# Computed substitutions in a three-helix contact surface against a HicB-like antitoxin domain

The target was a HicB-like antitoxin domain-containing protein from Gammaproteobacteria; HicB antitoxins neutralize HicA toxins. The binder was a minibinder of 91 residues. Every structure and every outcome below was computed, not measured, so real binding could differ from what is described.

Target sequence: MPYPAHITTIDEENGQKAHRIEIGDFDNLHVTATTKEEAVHRASEVLLRTLAIAAQKGERVPSPGALPVNDPDYIMICPLNPGSTPL

Starting design: SNYEEVLKEVLKEVVEDIYEKNEDDEEALVEKIKTFAKGFIELVSDDEEMVEELLEIFSIVLYEIFDEDLAEEILEAIEEVIEEVLEENEN

This is the structural model for those sequences.
């Protein structure tokens, strides 16, 4: 089940970039990495672990929100197929 | 791709935690793993092909953790409950 996520790119000191992905349907679910590809991979892994923990506890998870139309800063994060392409 | 490796690690972590908490009660162990597998597959799967892929991954994980007889028992329980889910709402 893919979830919409927001990508923010932040320029750090020394000229390196940080890419932050936040999955807004969950409280405080976000990751940061030095490349977009790694950030997407980490986001997918954290989402997968979150869903697995919820299933273990018998808890409900939020339904995926709608992907904003024509917003290049939003992507779909899939727990079973990391590496989603921005829309 | 390494997403299959991540999936195996996640499933192994949860199954091992259930095993650790239910070492003294094999019946509860089987029931809790079955219930976890049903809930997890329902959360992440959108179609029958994905369900089949997840069952294959569960099989690999179960045989890594448990002996052959117990792994088979757990896998059969998972398969039975998943078949029931796939048949629900036929009315």

The starting design sat on a largely nonpolar target surface made of the helical residues Leu48, Leu51, Ala52 and Ala55 and the loop residues Val61 and Leu80. From binder helix 1, Leu7 and Val10 packed on this surface, Val6 lay against target Glu45, Glu13 formed a salt bridge with target Arg49, and Asp17 hydrogen-bonded to target Gln56. Helix 2 supplied Phe36, Phe40, Leu43 and Val44, and helix 3 supplied Met50 and Leu54, both against target Leu80. Each variant below was built on the working design, meaning the best design up to that point.

1. Phe36Leu and Phe40Leu were introduced together in helix 2. Predicted affinity was diminished versus the working design, which stayed unchanged. Phe36 had covered target Ala52, Ala55 and Gln56, but Leu36 reached only Ala52. Phe40 had packed on Leu48 and Ala52, and Leu40 made only marginal contacts. The smaller side chains probably left part of the surface uncovered.

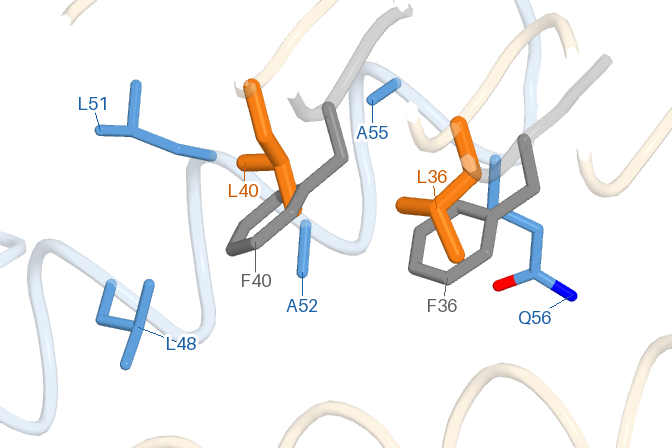
Close-up of Phe36Leu and Phe40Leu near target Leu48, Leu51, Ala52, Ala55 and Gln56, with the old side chains in gray, the new ones in orange and the target's residues in blue. Only one of the repeated predictions is pictured each time, with dashes for its possible hydrogen bonds; the discussion ignores those that don't recur across predictions.

2. Leu7Glu and Glu13Thr altered helix 1. With both in place, the complex was predicted to be much weaker, and neither was kept. Leu7 had packed on target Leu48 and Leu80, and Glu13 had paired with Arg49. The model placed neither new residue reliably. A charge facing two leucines, plus the loss of a charge opposite Arg49, would plausibly explain the drop.

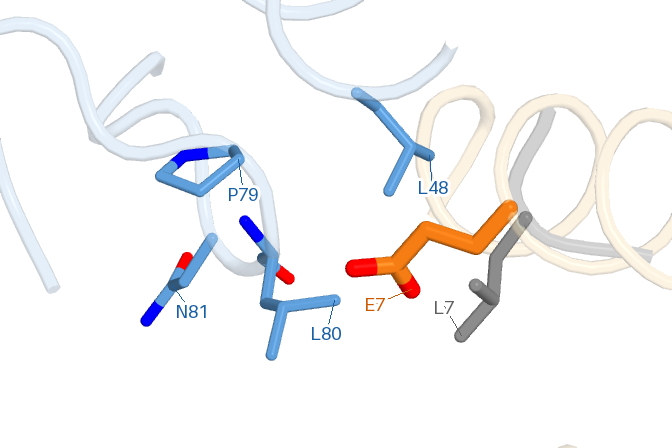
Close-up of Leu7Glu near target Leu48, Pro79, Leu80 and Asn81.

3. Phe36Met and Val44Leu were combined in helix 2. As a result, predicted affinity decreased sharply, and the working design stood. Val44 had packed on target Leu51 and Leu80 while its backbone hydrogen-bonded to the backbone of Met1. No dependable contacts were resolved for either replacement. Both remained nonpolar, so polarity does not explain the size of the loss.

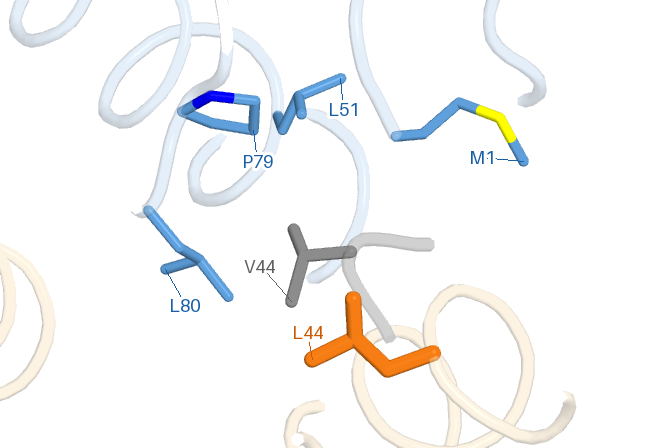
Close-up of Val44Leu, laid onto the earlier design's pose, near target Met1, Leu51, Pro79 and Leu80.

4. Val6Ala, Phe36Tyr and Asp46Asn were tested as one variant. Its predicted affinity was flagged as down, by a wide margin, and all three changes were dropped. Val6 had packed on target Glu45, Phe36 on Ala52, Ala55 and Gln56, and Asp46, in a loop, had only grazed Met1. The new positions were not modelled with confidence. The added hydroxyl of Tyr36 may have suited the alanine surface poorly, but the three effects cannot be separated.

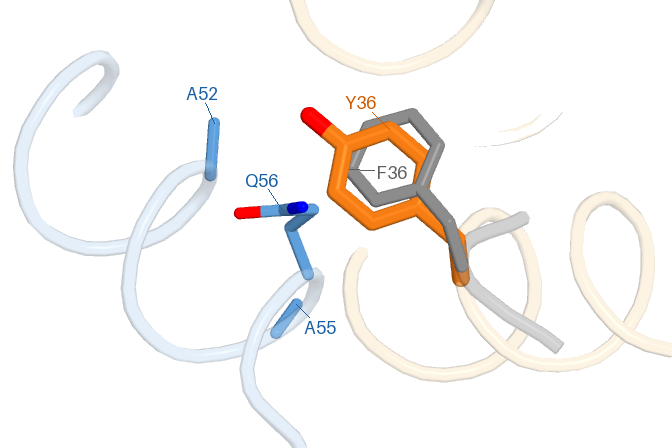
Close-up of Phe36Tyr near target Ala52, Ala55 and Gln56.

5. Val6Ala returned, this time with Phe36Val. The binder was probably binding the target much less tightly, according to the prediction, and the working design was retained. Both changes shortened nonpolar side chains, one beside target Glu45 and the other over Ala52, Ala55 and Gln56. Neither new residue had a trustworthy placement. Lost contact area is the likeliest reason, with the share of each change unknown.

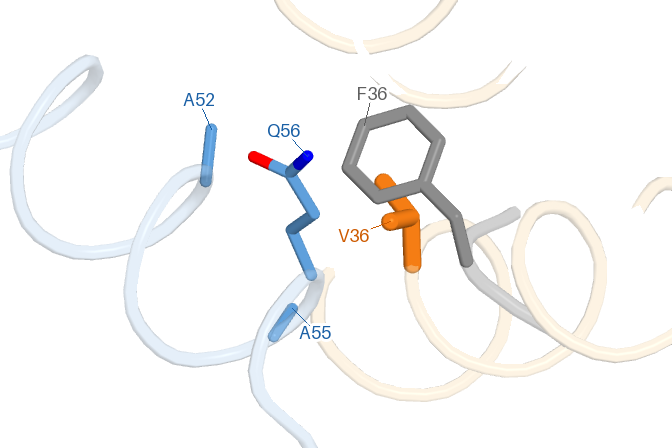
Close-up of Phe36Val near target Ala52, Ala55 and Gln56.

6. Glu9Leu in helix 1 was paired with Phe40Leu in helix 2. Predicted affinity was greatly diminished versus the working design, so neither change was carried forward. Glu9 had only brushed target Arg49, whereas Phe40 had packed on Leu48 and Ala52. The variant's contacts at both sites were unresolved. Removing a negative charge near Arg49 and an aromatic ring from the nonpolar surface may both have contributed.

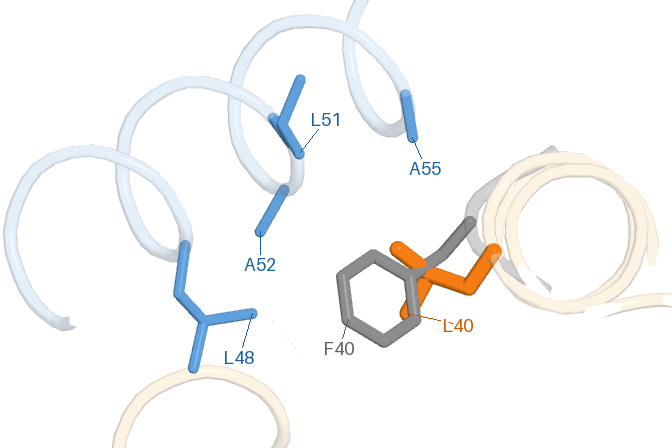
Close-up of Phe40Leu near target Leu48, Leu51, Ala52 and Ala55.

7. Leu7Asn, Glu9Arg and Asp17Asn were all placed in helix 1. With them, the complex was predicted to be weaker, and the working design did not change. Asn7 still packed on target Leu48 and Leu80 and gained a hydrogen bond to the backbone of Leu80, while Asn17 kept the bond to Gln56. Arg9 formed a salt bridge with Glu45 but sat close to Arg49, and Tyr3 lost its packing on Leu80. Repulsion between the two arginines is one plausible cost.

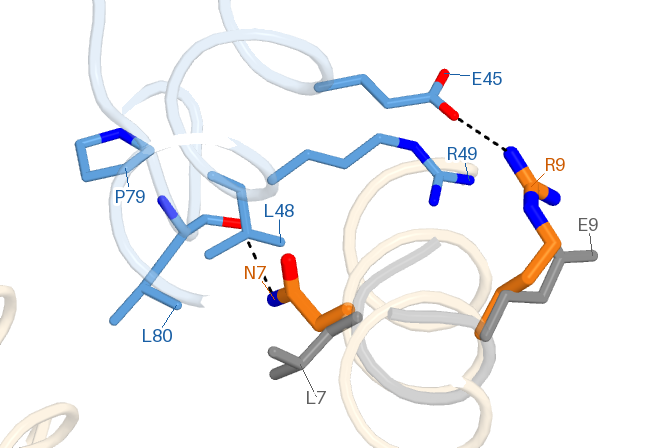
Close-up of Leu7Asn and Glu9Arg near target Glu45, Leu48, Arg49, Pro79 and Leu80.

8. Asp17Glu and Phe36Arg were introduced together. As a result, predicted affinity decreased by a large amount, and both were discarded. Asp17 had hydrogen-bonded to target Gln56, and Phe36 had packed on Ala52, Ala55 and the same Gln56. Neither replacement settled into a clear pose. A positive charge set against two alanines probably fitted badly, though the longer acid at position 17 was not tested alone.

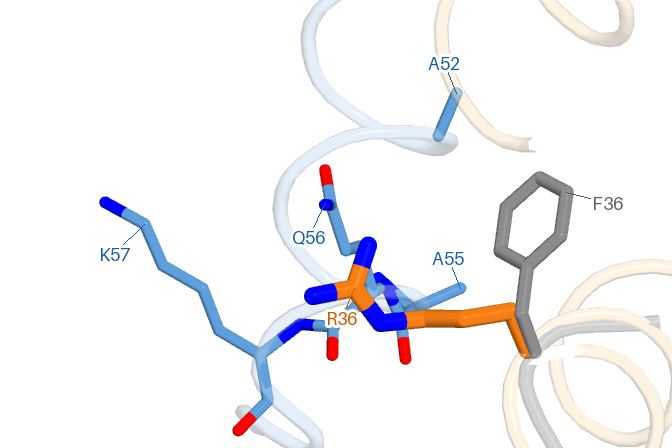
Close-up of Phe36Arg, laid onto the earlier design's pose, near target Ala52, Ala55, Gln56 and Lys57.

9. Leu7Met and Glu9Met gave helix 1 two methionines. Predicted affinity was flagged as far down, and the working design remained in use. Leu7 had packed on target Leu48 and Leu80, and Glu9 had lain at the edge of Arg49. The model could not fix the contacts of either methionine. Met7 was still nonpolar, so the lost negative charge near Arg49 is the simpler partial explanation.

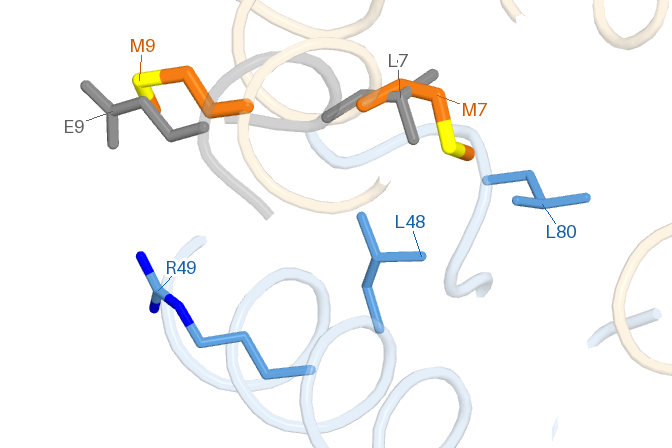
Close-up of Leu7Met and Glu9Met near target Leu48, Arg49 and Leu80.

10. Asn2Ser, Leu43Val and Val44Trp formed the next variant. It was probably binding the target less tightly, by prediction, and was not adopted. Ser2 touched target His41 as slightly as Asn2 had. Val43 gave up the packing on Ala55 and Val61 and kept only faint contact with Leu51. Trp44 packed on Leu48, Pro79 and Leu80 but lost Leu51 and the backbone hydrogen bond with Met1. The large ring apparently did not make up for these losses.

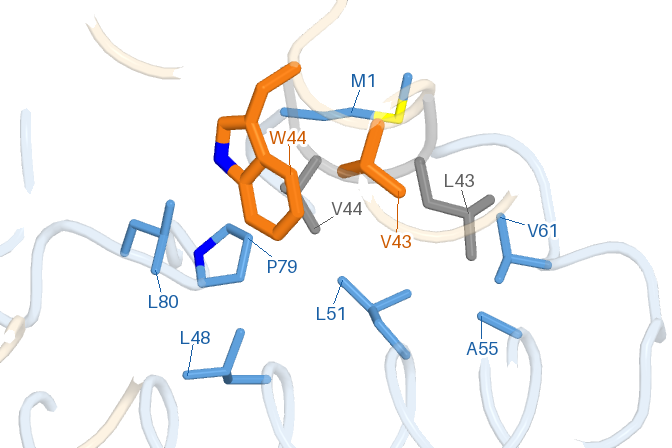
Close-up of Leu43Val and Val44Trp near target Met1, Leu48, Leu51, Ala55, Val61, Pro79 and Leu80.

11. Phe40Tyr was joined with Leu43Val in helix 2. Predicted affinity was strongly diminished versus the working design, which was left as it was. Phe40 had packed on target Leu48 and Ala52, and Leu43 on Leu51, Ala55 and Val61. No firm placement emerged for either new side chain. A hydroxyl added at a nonpolar contact and a shorter residue beside it could each have hurt.

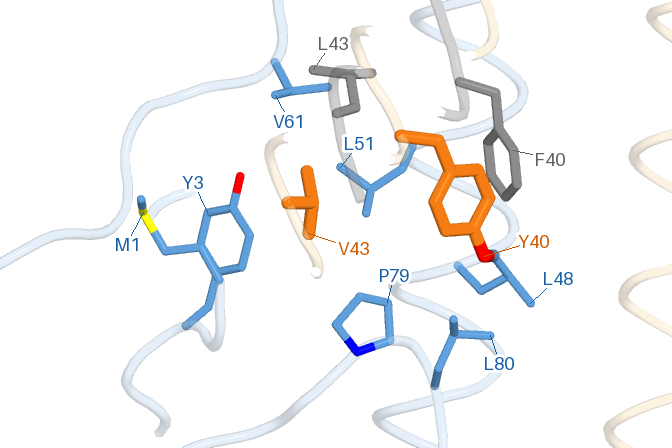
Close-up of Phe40Tyr and Leu43Val near target Met1, Tyr3, Leu48, Leu51, Val61, Pro79 and Leu80.

12. Phe36Leu was tried again, now with Asp46Glu in the loop after helix 2. With both present, the complex was predicted to be much weaker, and neither entered the working design. Phe36 had packed on target Ala52, Ala55 and Gln56, while Asp46 had made slight contact with Met1. The new contacts were not reliably modelled. Loss of the aromatic ring is a reasonable suspect, since Glu46 preserved the charge.

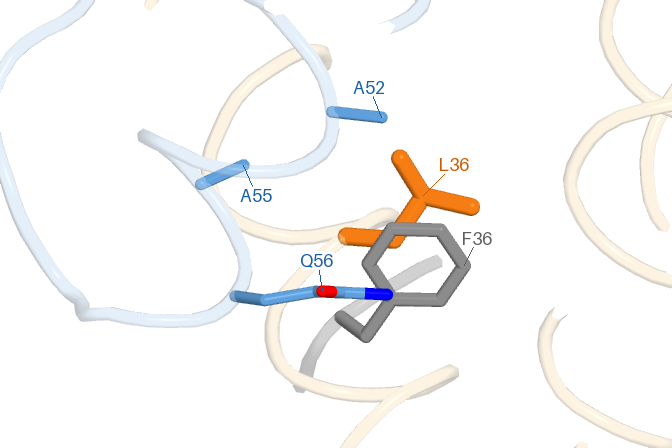
Close-up of Phe36Leu near target Ala52, Ala55 and Gln56.

13. Glu13Asp, Leu43Tyr and Leu54Ile were made together in helices 1, 2 and 3. As a result, predicted affinity increased, and all three were carried forward. Asp13 kept the salt bridge with target Arg49, and Ile54 still packed on Leu80. Tyr43 held Leu51, Ala55 and Val61, added Ala54, and hydrogen-bonded to the backbone of Glu59. Those added contacts are the likeliest source of the gain, although Tyr43 was not isolated.

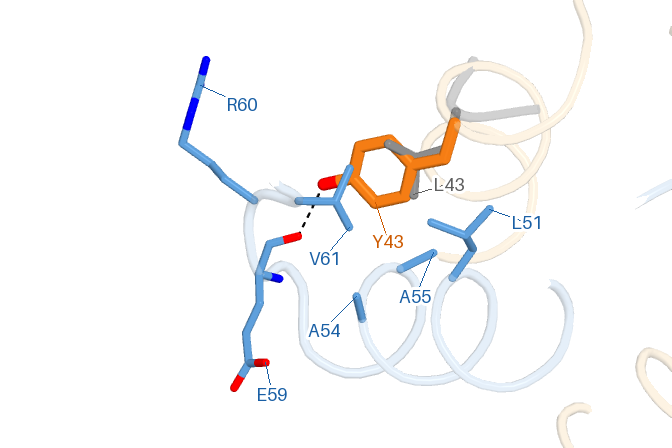
Close-up of Leu43Tyr near target Leu51, Ala54, Ala55, Glu59, Arg60 and Val61.

14. Glu53Phe in helix 3 was combined with Glu87Ala in helix 4. Predicted affinity was flagged as up, and both changes joined the working design. Glu53 had made no steady target contact, whereas Phe53 packed on target Leu80. Position 87 had no steady contact before or after. A nonpolar ring beside a leucine plausibly accounts for the improvement, but the pair was not split.

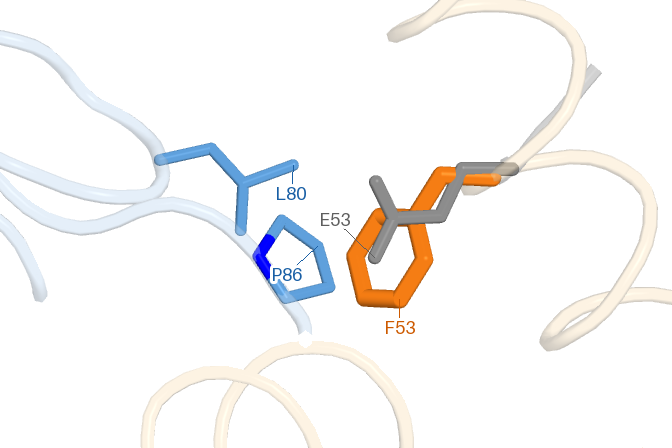
Close-up of Glu53Phe near target Leu80 and Pro86.

15. Asn2Arg, Asp17Ala and Val44Ile were tested together. The variant was probably binding the target less tightly, by prediction, and the working design was kept. Arg2 formed salt bridges with target Glu38 and Glu45, Tyr3 gained contact with His41, and Ile44 kept the backbone bond with Met1 while adding Pro79. Ala17, however, could not hydrogen-bond through its side chain to Gln56 as Asp17 had. That loss may matter, but the contacts as a whole do not clearly explain the result.

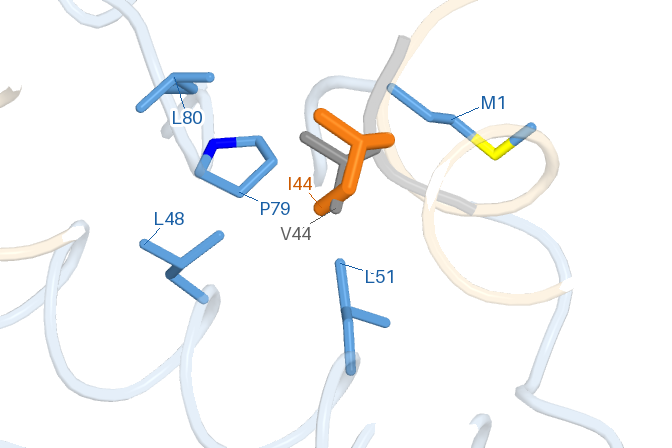
Close-up of Val44Ile near target Met1, Leu48, Leu51, Pro79 and Leu80.

16. Glu9Gln and Phe40Asp were introduced in helices 1 and 2. Predicted affinity was heavily diminished versus the working design, and both were rejected. Glu9 now formed a salt bridge with target Arg49, despite lying near the like-charged Glu45, and Phe40 packed on Leu48 and Ala52. The replacements had no well-defined contacts. Placing a charge at the nonpolar site while removing one opposite Arg49 would be expected to cost binding.

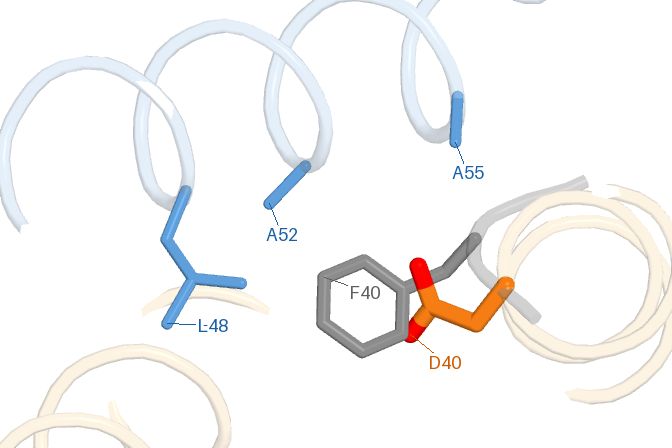
Close-up of Phe40Asp, laid onto the earlier design's pose, near target Leu48, Ala52 and Ala55.

17. Val44Asn was paired with Phe53Glu, which restored the original residue at position 53. With these changes, the complex was predicted to be much weaker, and the working design stayed in place. Val44 had packed on target Leu48, Leu51 and Leu80, and Phe53 on Leu80. Neither new residue was placed with confidence. Both changes put polar groups near leucines, a likely mismatch.

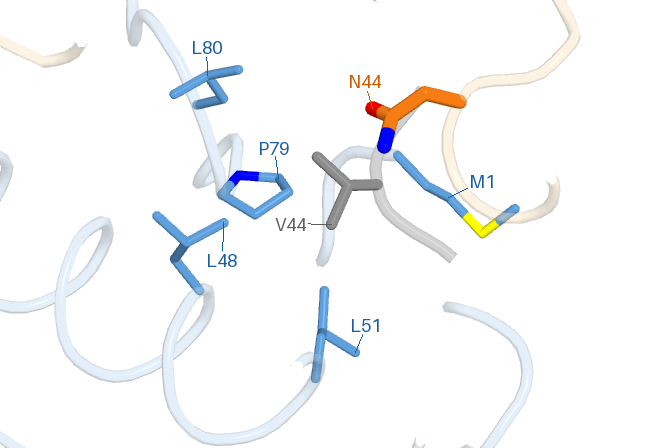
Close-up of Val44Asn, laid onto the earlier design's pose, near target Met1, Leu48, Leu51, Pro79 and Leu80.

18. Leu7Ile and Asp46Glu were combined. As a result, predicted affinity increased, and both were carried forward. Ile7 packed on target Leu48 as well as Leu80, where Leu7 had lately reached only Leu80. Glu46 exchanged a hydrogen bond to the backbone of Met1 for packing on Met1 and Pro2. Tyr3 gained contacts with His41 and Ser44, while Val44 lost Leu48. The broader helix 1 contact may explain the gain, but the two changes were not separated.

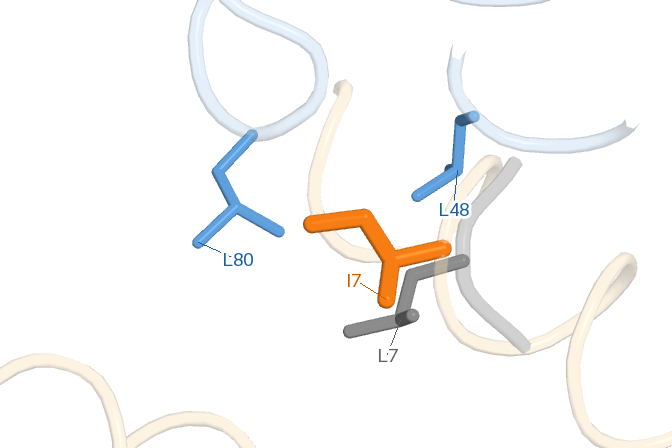
Close-up of Leu7Ile near target Leu48 and Leu80.

The last variant was the best design overall, and its affinity was predicted to be far better than that of the starting design. It carried Leu7Ile, Glu13Asp, Leu43Tyr, Asp46Glu, Glu53Phe, Leu54Ile and Glu87Ala.

Final design: SNYEEVIKEVLKDVVEDIYEKNEDDEEALVEKIKTFAKGFIEYVSEDEEMVEFILEIFSIVLYEIFDEDLAEEILEAIEEVIEEVLAENEN

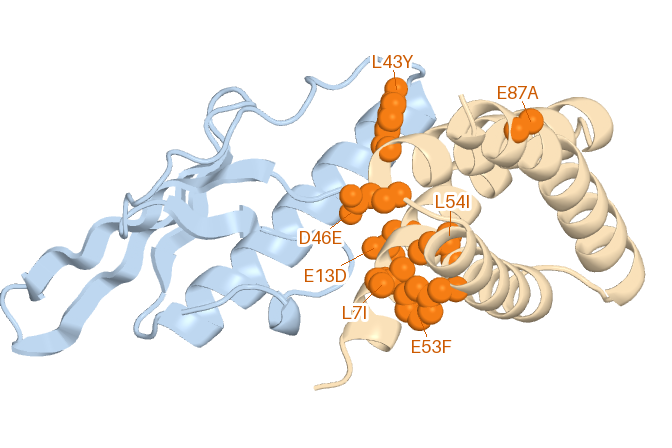
The whole final complex, with the target in pale blue, the binder in pale orange and the side chains that differ from the start shown as orange spheres.

The predictions favor a binder that covers this target's nonpolar surface closely and places a few polar groups at its edges. Phe36 and Phe40 appear central: every variant that replaced either one scored worse, whether the new residue was smaller, polar or charged, although other changes were always present. Position 43 favored a tyrosine, which reaches target Val61 and the backbone of Glu59, whereas valine appeared only in weaker variants. Val44 was best left alone, since leucine, isoleucine, tryptophan and asparagine all came with losses.

Around target Leu80, nonpolar side chains were favored at positions 7, 50, 53 and 54. At position 7, isoleucine appeared in a better design, while glutamate, asparagine and methionine appeared in weaker ones. Near target Arg49, an acid at position 13 and glutamate at position 9 are the safer choices. Asp17, opposite target Gln56, is also worth keeping, though its replacements were never tested alone. Glu46 was acceptable in the final design, but its own effect remains unclear because it also appeared in a much weaker variant.

The main things to avoid are charges facing the target's leucines and alanines, trimmed side chains on helix 2, and a positive charge beside Arg49. New contacts alone are not a dependable guide, because some variants gained them and were still predicted to bind less well.